User: The target is cytidine deaminase from Panheteroptera: MSKRNNETGVIHSYVNLSHLDSDVKNLILESVKAMDHAYTPYSNFKVGAAVLCGSGTIYSGCNVENASFGLSICAERTTLVKAISSGDKDFKTIAVCAEGTGDPATPCGACRQFIVEFATNRDIIIYLTNPKMDRIRQTTIYQLLPDHFVLN

The starting minibinder is: SRRERRVERMRRRLRRELARAYAEGREDEVLEELRRMVEGVEHGRRELIWLKGAMEWARAEGMSREELEEYMEESGEIRNALKNVAEAILEKQ

Modelled complex:
């Protein structure tokens, strides 16, 4: 039994890759491809991410570790910073691919807080997968961060 | 598998022991003991050095023992670093 899938009370839906819209499939594939660029000499835990913006543009990124732990940047943050730095701030959907098998890892609390900053006008859909894309979980940032500060 | 379950149990034990050591100001002592246990296994060494940095960062951020333990479970990077240390320990047995 995986404690992580229900640890926070977050509700997830598993989806089949073949049933997803082509935009979403492509977004997930971009997150998988982005993993290959990860800089993880300390943990050897590679993560890729991709964001689909309201403009239709996709940005992707990977985690970048630093010897000084506090300077490490997760894949979700590199991706969103890249999009914002390019002028895109309207995030519709995020895909995250973390190395491993079985149930996909979920974003940590810091990444969830970073993402929710940009969900003021609408929720952001999040797909979580592994590199084989044989287990795909669908959720949203509001579902992932139900215990954060109340947003007004 | 049975080995994956042993590794996962050891990882969770390491998380709990490091969080306890952090609360007691003994993290350097415990990390050094772990370093000796995995001596000669390259992956275990690098992970422990980085985990020491993570615990120093947590202290600078003012984390409680409980906050650090939760963070170590939620961070995929820290989980995998602990997993690699656990694997190194079991290889040496």

No binder here has been made or tested; structures and binding effects alike are predictions.

Binder W50, on helix 3, rests against target Y42, S43, E65 and F69 and hydrogen-bonds to the N66 backbone. Would you expect W50→S to loosen the binder's hold?

Expert: Yes, the predicted hold loosens, and no reliable pose emerges. Serine is probably too small to replace the broad indole ring. The starting design remains the template, the best so far and the base for further edits.

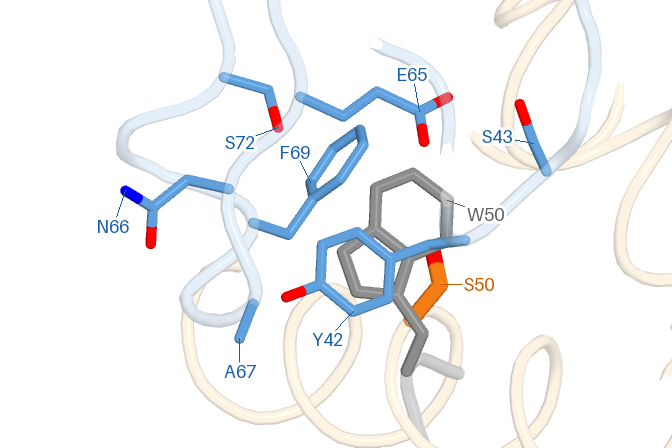
Binder edit W50→S, old side chain gray and new orange, with target residues including Y42, N66 and F69 in blue. The close-ups each come from a single predicted structure, whose polar contacts are dashed; only those that persist from model to model count as bonds in the text.

User: Binder E47 grazes target Y42, while binder N80 hydrogen-bonds to the target's S43 and N44 backbone and touches F45. Weaker or stronger: the mutant with E47→Y and N80→L?

Expert: Weaker in the prediction, with no dependable pose. Leucine cannot make asparagine's side-chain hydrogen bonds, a plausible cost, but either edit could be responsible.

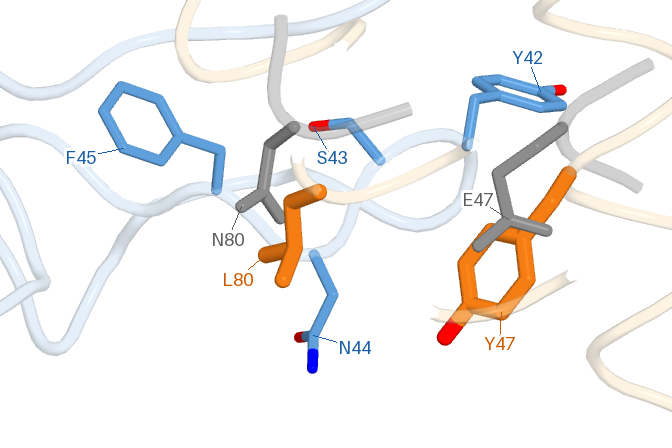
Binder edits E47→Y and N80→L beside target Y42, S43, N44 and F45.

User: Binder R46 touches target P41 and bonds to its backbone. Binder E77, on helix 5, hydrogen-bonds to target N63 and meets S43 and F45, near the like-charged E65. Would R46→M with E77→D be preferred over the template?

Expert: No, the template is predicted to bind better, and the mutant's placement is uncertain. Methionine lacks arginine's hydrogen-bond donors and aspartate may fall short of target N63, though their effects cannot be separated.

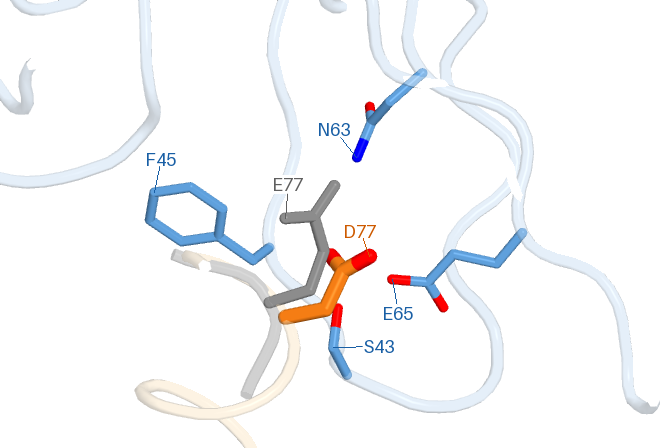
Binder edit E77→D, laid onto the template's pose, with target S43, F45, N63 and E65.

User: Binder G53, on helix 3, only brushes target F69. Would you expect G53→S to loosen the hold?

Expert: No, it greatly tightens the predicted hold. Serine hydrogen-bonds to the target backbone at A67 and F69, so its small hydroxyl seems to fill a gap and anchor that loop. This mutant becomes the template.

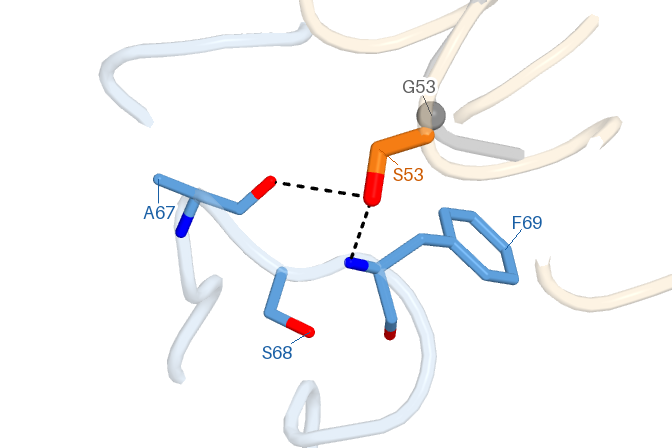
Binder edit G53→S beside target A67, S68 and F69.

User: Binder W50 now touches target A67 as well as its earlier partners. Weaker or stronger: the binder with W50→F?

Expert: Much weaker, as modelled. Phenylalanine still meets target Y42, E65 and F69, but loses S43, A67 and the N66 bond, and the pose shifts. Tryptophan's size and ring NH probably both matter.

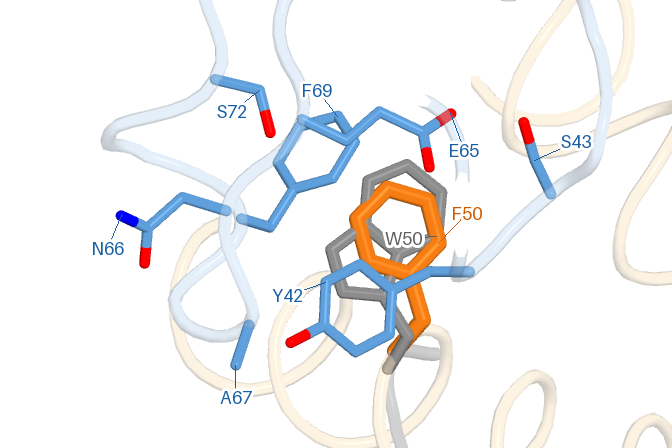
Binder edit W50→F with target residues including Y42, E65, N66 and F69.

User: Binder Y71, on helix 4, lies against target F69. Would the Y71→W mutant be preferred over the template?

Expert: No, the template is expected to bind far better. The mutant has no trustworthy pose, so crowding by the larger ring is only a guess.

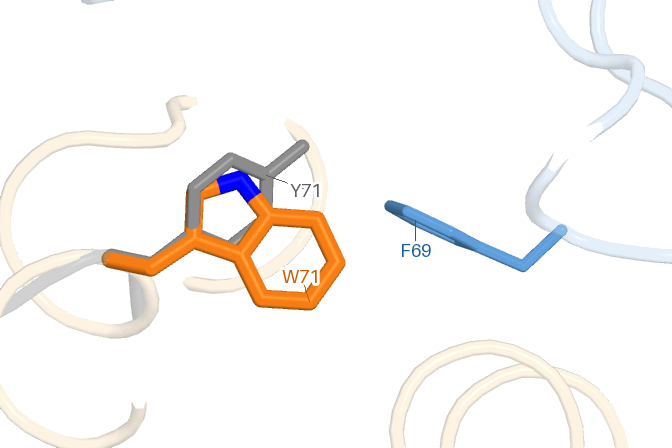
Binder edit Y71→W, overlaid on the template's pose, with target F69.

User: Binder S53 bonds to the backbone of target A67 and F69. Would you expect S53→N to loosen the hold?

Expert: Yes, the computed hold loosens sharply. Asparagine keeps only the bond to target A67; its longer amide probably fits this loop less well than a hydroxyl.

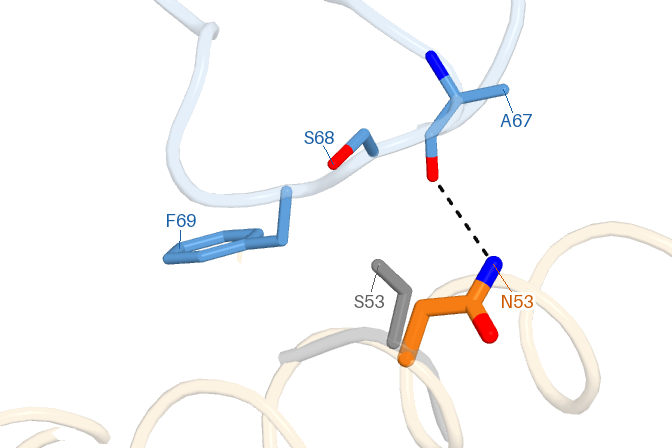
Binder edit S53→N near target A67, S68 and F69.

User: Weaker or stronger: the binder with S53→W, replacing that same backbone-bonding serine?

Expert: Far weaker, by prediction. Tryptophan leans on target A67 but makes neither hydrogen bond, suggesting that bulk cannot substitute for a small, well-placed donor.

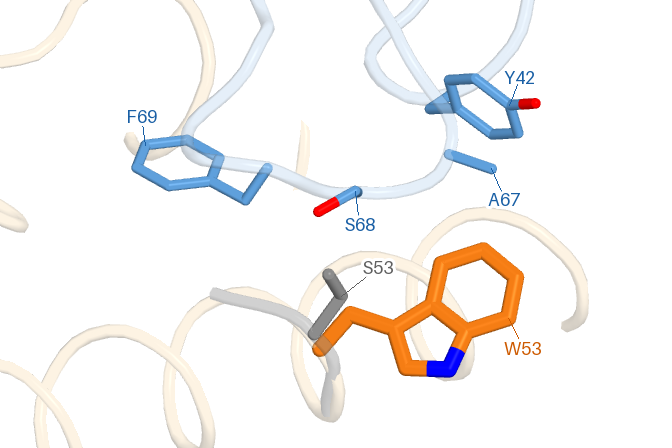
Binder edit S53→W with target Y42, A67, S68 and F69.

User: Binder I78, on helix 5, contacts target F69. Would the I78→V mutant be preferred?

Expert: No; neither is predicted to bind better. Valine still reaches target F69, so the extra carbon appears dispensable. The template keeps isoleucine.

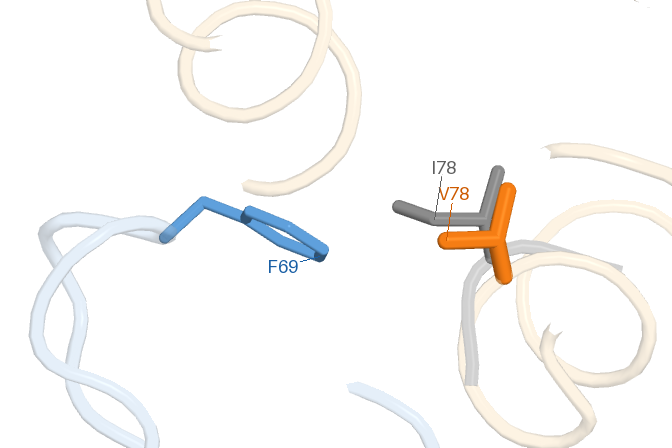
Binder edit I78→V beside target F69.

User: Binder E77 bonds to target N63 and touches S43 and F45, but sits near the negative E65. Would you expect E77→I to loosen the hold?

Expert: Yes, the modelled hold loosens greatly. Isoleucine contacts target S43, F45 and F69 but loses the N63 bond, which apparently outweighs any relief from charge repulsion.

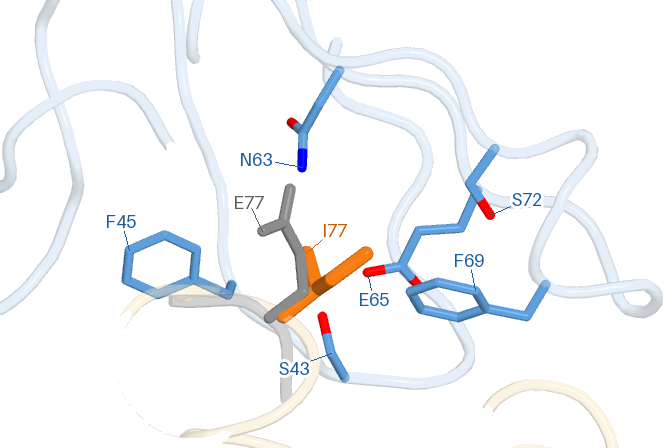
Binder edit E77→I with target residues including S43, F45, N63 and F69.

User: Weaker or stronger: the binder with Y71→M, replacing the ring that meets target F69?

Expert: Neither; predicted binding is about the same, and the template stands. Methionine also touches target F69, so a flexible nonpolar chain seems to serve as well as tyrosine.

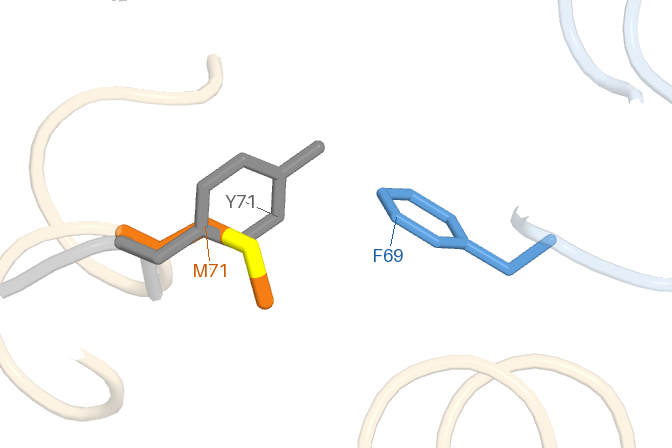
Binder edit Y71→M beside target F69.

User: Binder E47 makes only glancing contact with target Y42 and N44. Would the E47→K mutant be preferred?

Expert: No; they are expected to bind about equally, so the edit is not kept. Lysine lies along target Y42 and S43 and bonds to the Y42 backbone, but binder R46 loses its contact with that tyrosine. The gain and loss may cancel.

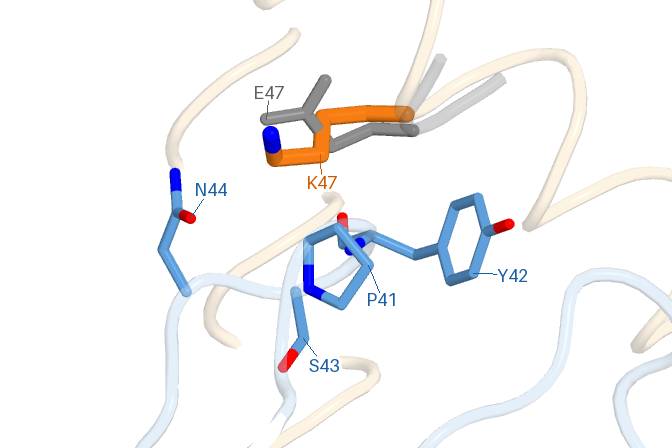
Binder edit E47→K with target P41, Y42, S43 and N44.

User: Would you expect E77→R to loosen the hold, replacing the binder glutamate that bonds to target N63 near E65?

Expert: Yes, the predicted hold is far looser. Arginine keeps only the contact with target F45, and binder S53 loses its bond to target A67. Despite its complementary charge, the long side chain probably disturbs the local hydrogen bonding.

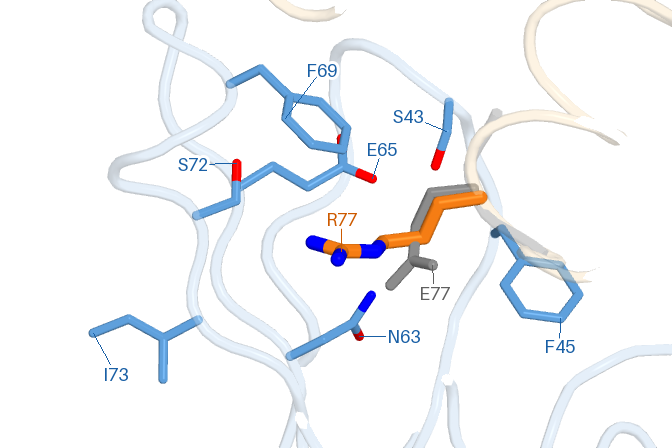
Binder edit E77→R with target residues including F45, N63 and E65.

User: Binder S75, in the loop between helices 4 and 5, has no consistent target contact. Weaker or stronger: the binder with S75→M?

Expert: Stronger, as computed. Methionine reaches target F69 and likely buries more of its ring, although binder R46 loses contact with target Y42. The template now carries G53→S and S75→M.

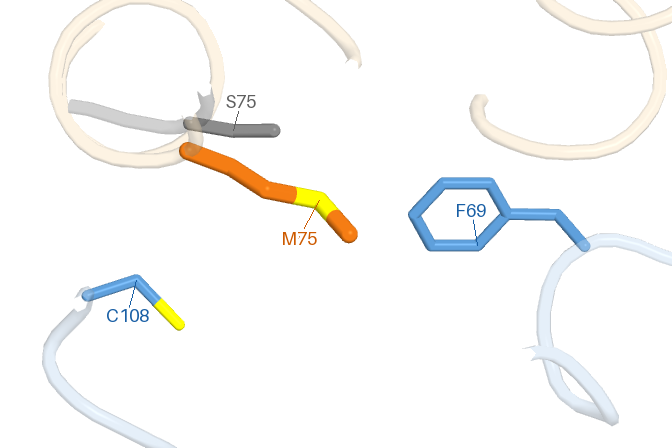
Binder edit S75→M beside target F69 and C108.

User: On helix 3, binder H43 makes no lasting contact, and binder E47 skims target Y42. Would H43→K with E47→A be preferred over the template?

Expert: Yes, it is predicted to bind better, and it becomes the template. Lysine meets target N44, while alanine still only skims Y42. Binder N84 gains a hydrogen bond to target N44 as binder N80 loses its own. Binder A81 leaves target S43, and binder E77 is no longer close to target E65. Resettling around target N44 may help, but neither edit can take the credit alone.

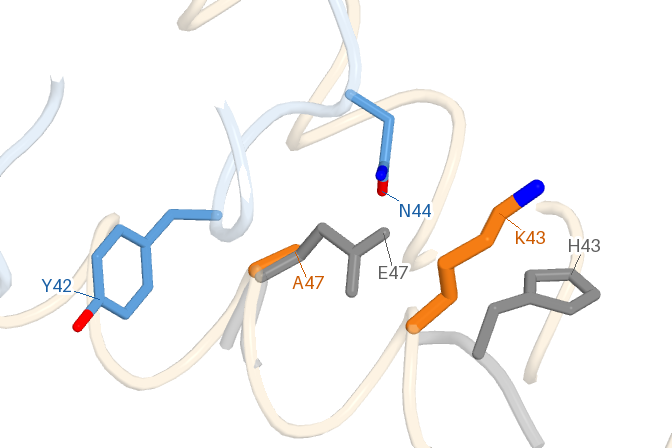
Binder edits H43→K and E47→A with target Y42 and N44.

User: Binder A54, on helix 3, touches target F69. Would you expect A54→Y to loosen the hold?

Expert: No, the modelled hold is essentially unchanged, and alanine stays. The new tyrosine contacts target F69 while binder Y71 loses it, apparently trading one contact for another.

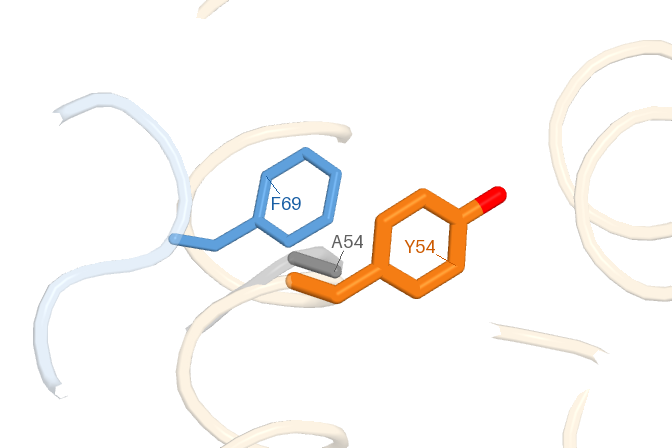
Binder edit A54→Y beside target F69.

User: Binder A54 and I78 both adjoin target F69. Weaker or stronger: the mutant with A54→F and I78→L?

Expert: Neither, by prediction, so the template stands. Both new side chains meet target F69, and binder Y71 again loses contact. Room around that ring may be limited.

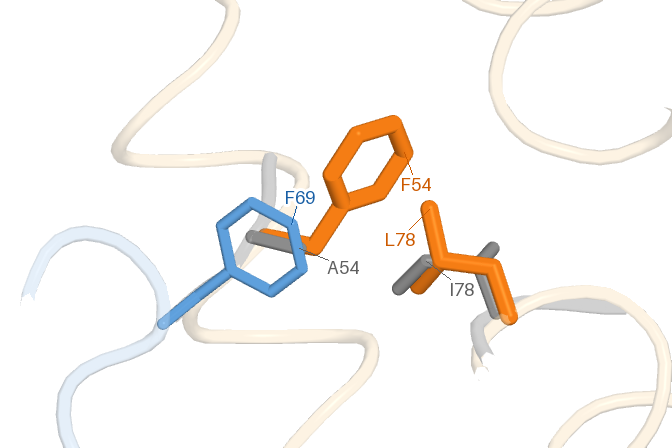
Binder edits A54→F and I78→L around target F69.

User: Binder W50 still bonds to target N66 and touches Y42, S43, E65, A67 and F69; binder E74, on helix 4, grazes target T106. Would W50→F with E74→L be preferred?

Expert: No, the template is predicted to bind better. Phenylalanine loses target A67 and the N66 bond, and leucine finds no stable partner. Binder I49 and S53 gain contacts with target Y42 and S68, respectively, while binder K43 and W57 lose target N44 and G70. W50→F is the likelier cause, given its earlier result alone.

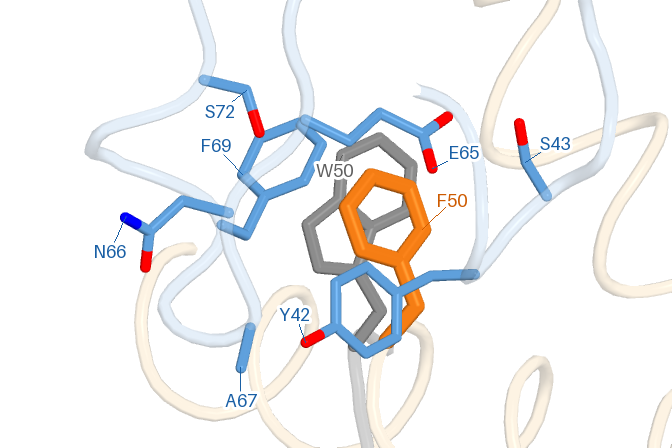
Binder edit W50→F with target residues including Y42, N66, A67 and F69.

User: Which design ranks best overall, and what does this target want from a binder?

Expert: The template with H43→K, E47→A, G53→S and S75→M, which has a confidently modelled interface and far better predicted binding than the start: SRRERRVERMRRRLRRELARAYAEGREDEVLEELRRMVEGVEKGRRALIWLKSAMEWARAEGMSREELEEYMEEMGEIRNALKNVAEAILEKQ

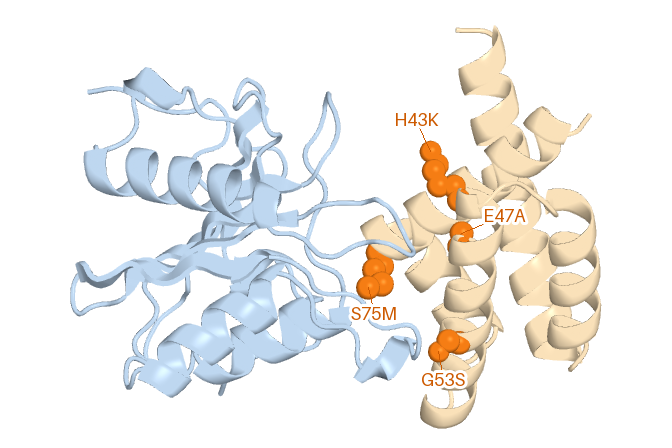
The whole final complex, target pale blue and binder pale orange, with side chains that differ from the start as orange spheres.

The predictions favor surrounding target F69 with nonpolar surface from binder W50, A54, W57, Y71, M75 and I78, with M75 also reaching target C108. Methionine at binder position 71, valine at 78 or an aromatic ring at 54 is tolerated without gain.

They also favor precise hydrogen bonds from the binder: tryptophan at 50 to the target's N66 backbone, serine at 53 to its A67 and F69 backbone, and glutamate at 77 to its N63. Along the target loop from Y42 to F45, the binder's polar K43, R46, N80 and N84 complete the interface, though their individual worth is untested.

The predictions argue against shrinking binder W50, enlarging S53 or leaving glycine there, putting tryptophan at 71, and trading the hydrogen bond of E77 for nonpolar contact or an opposite charge.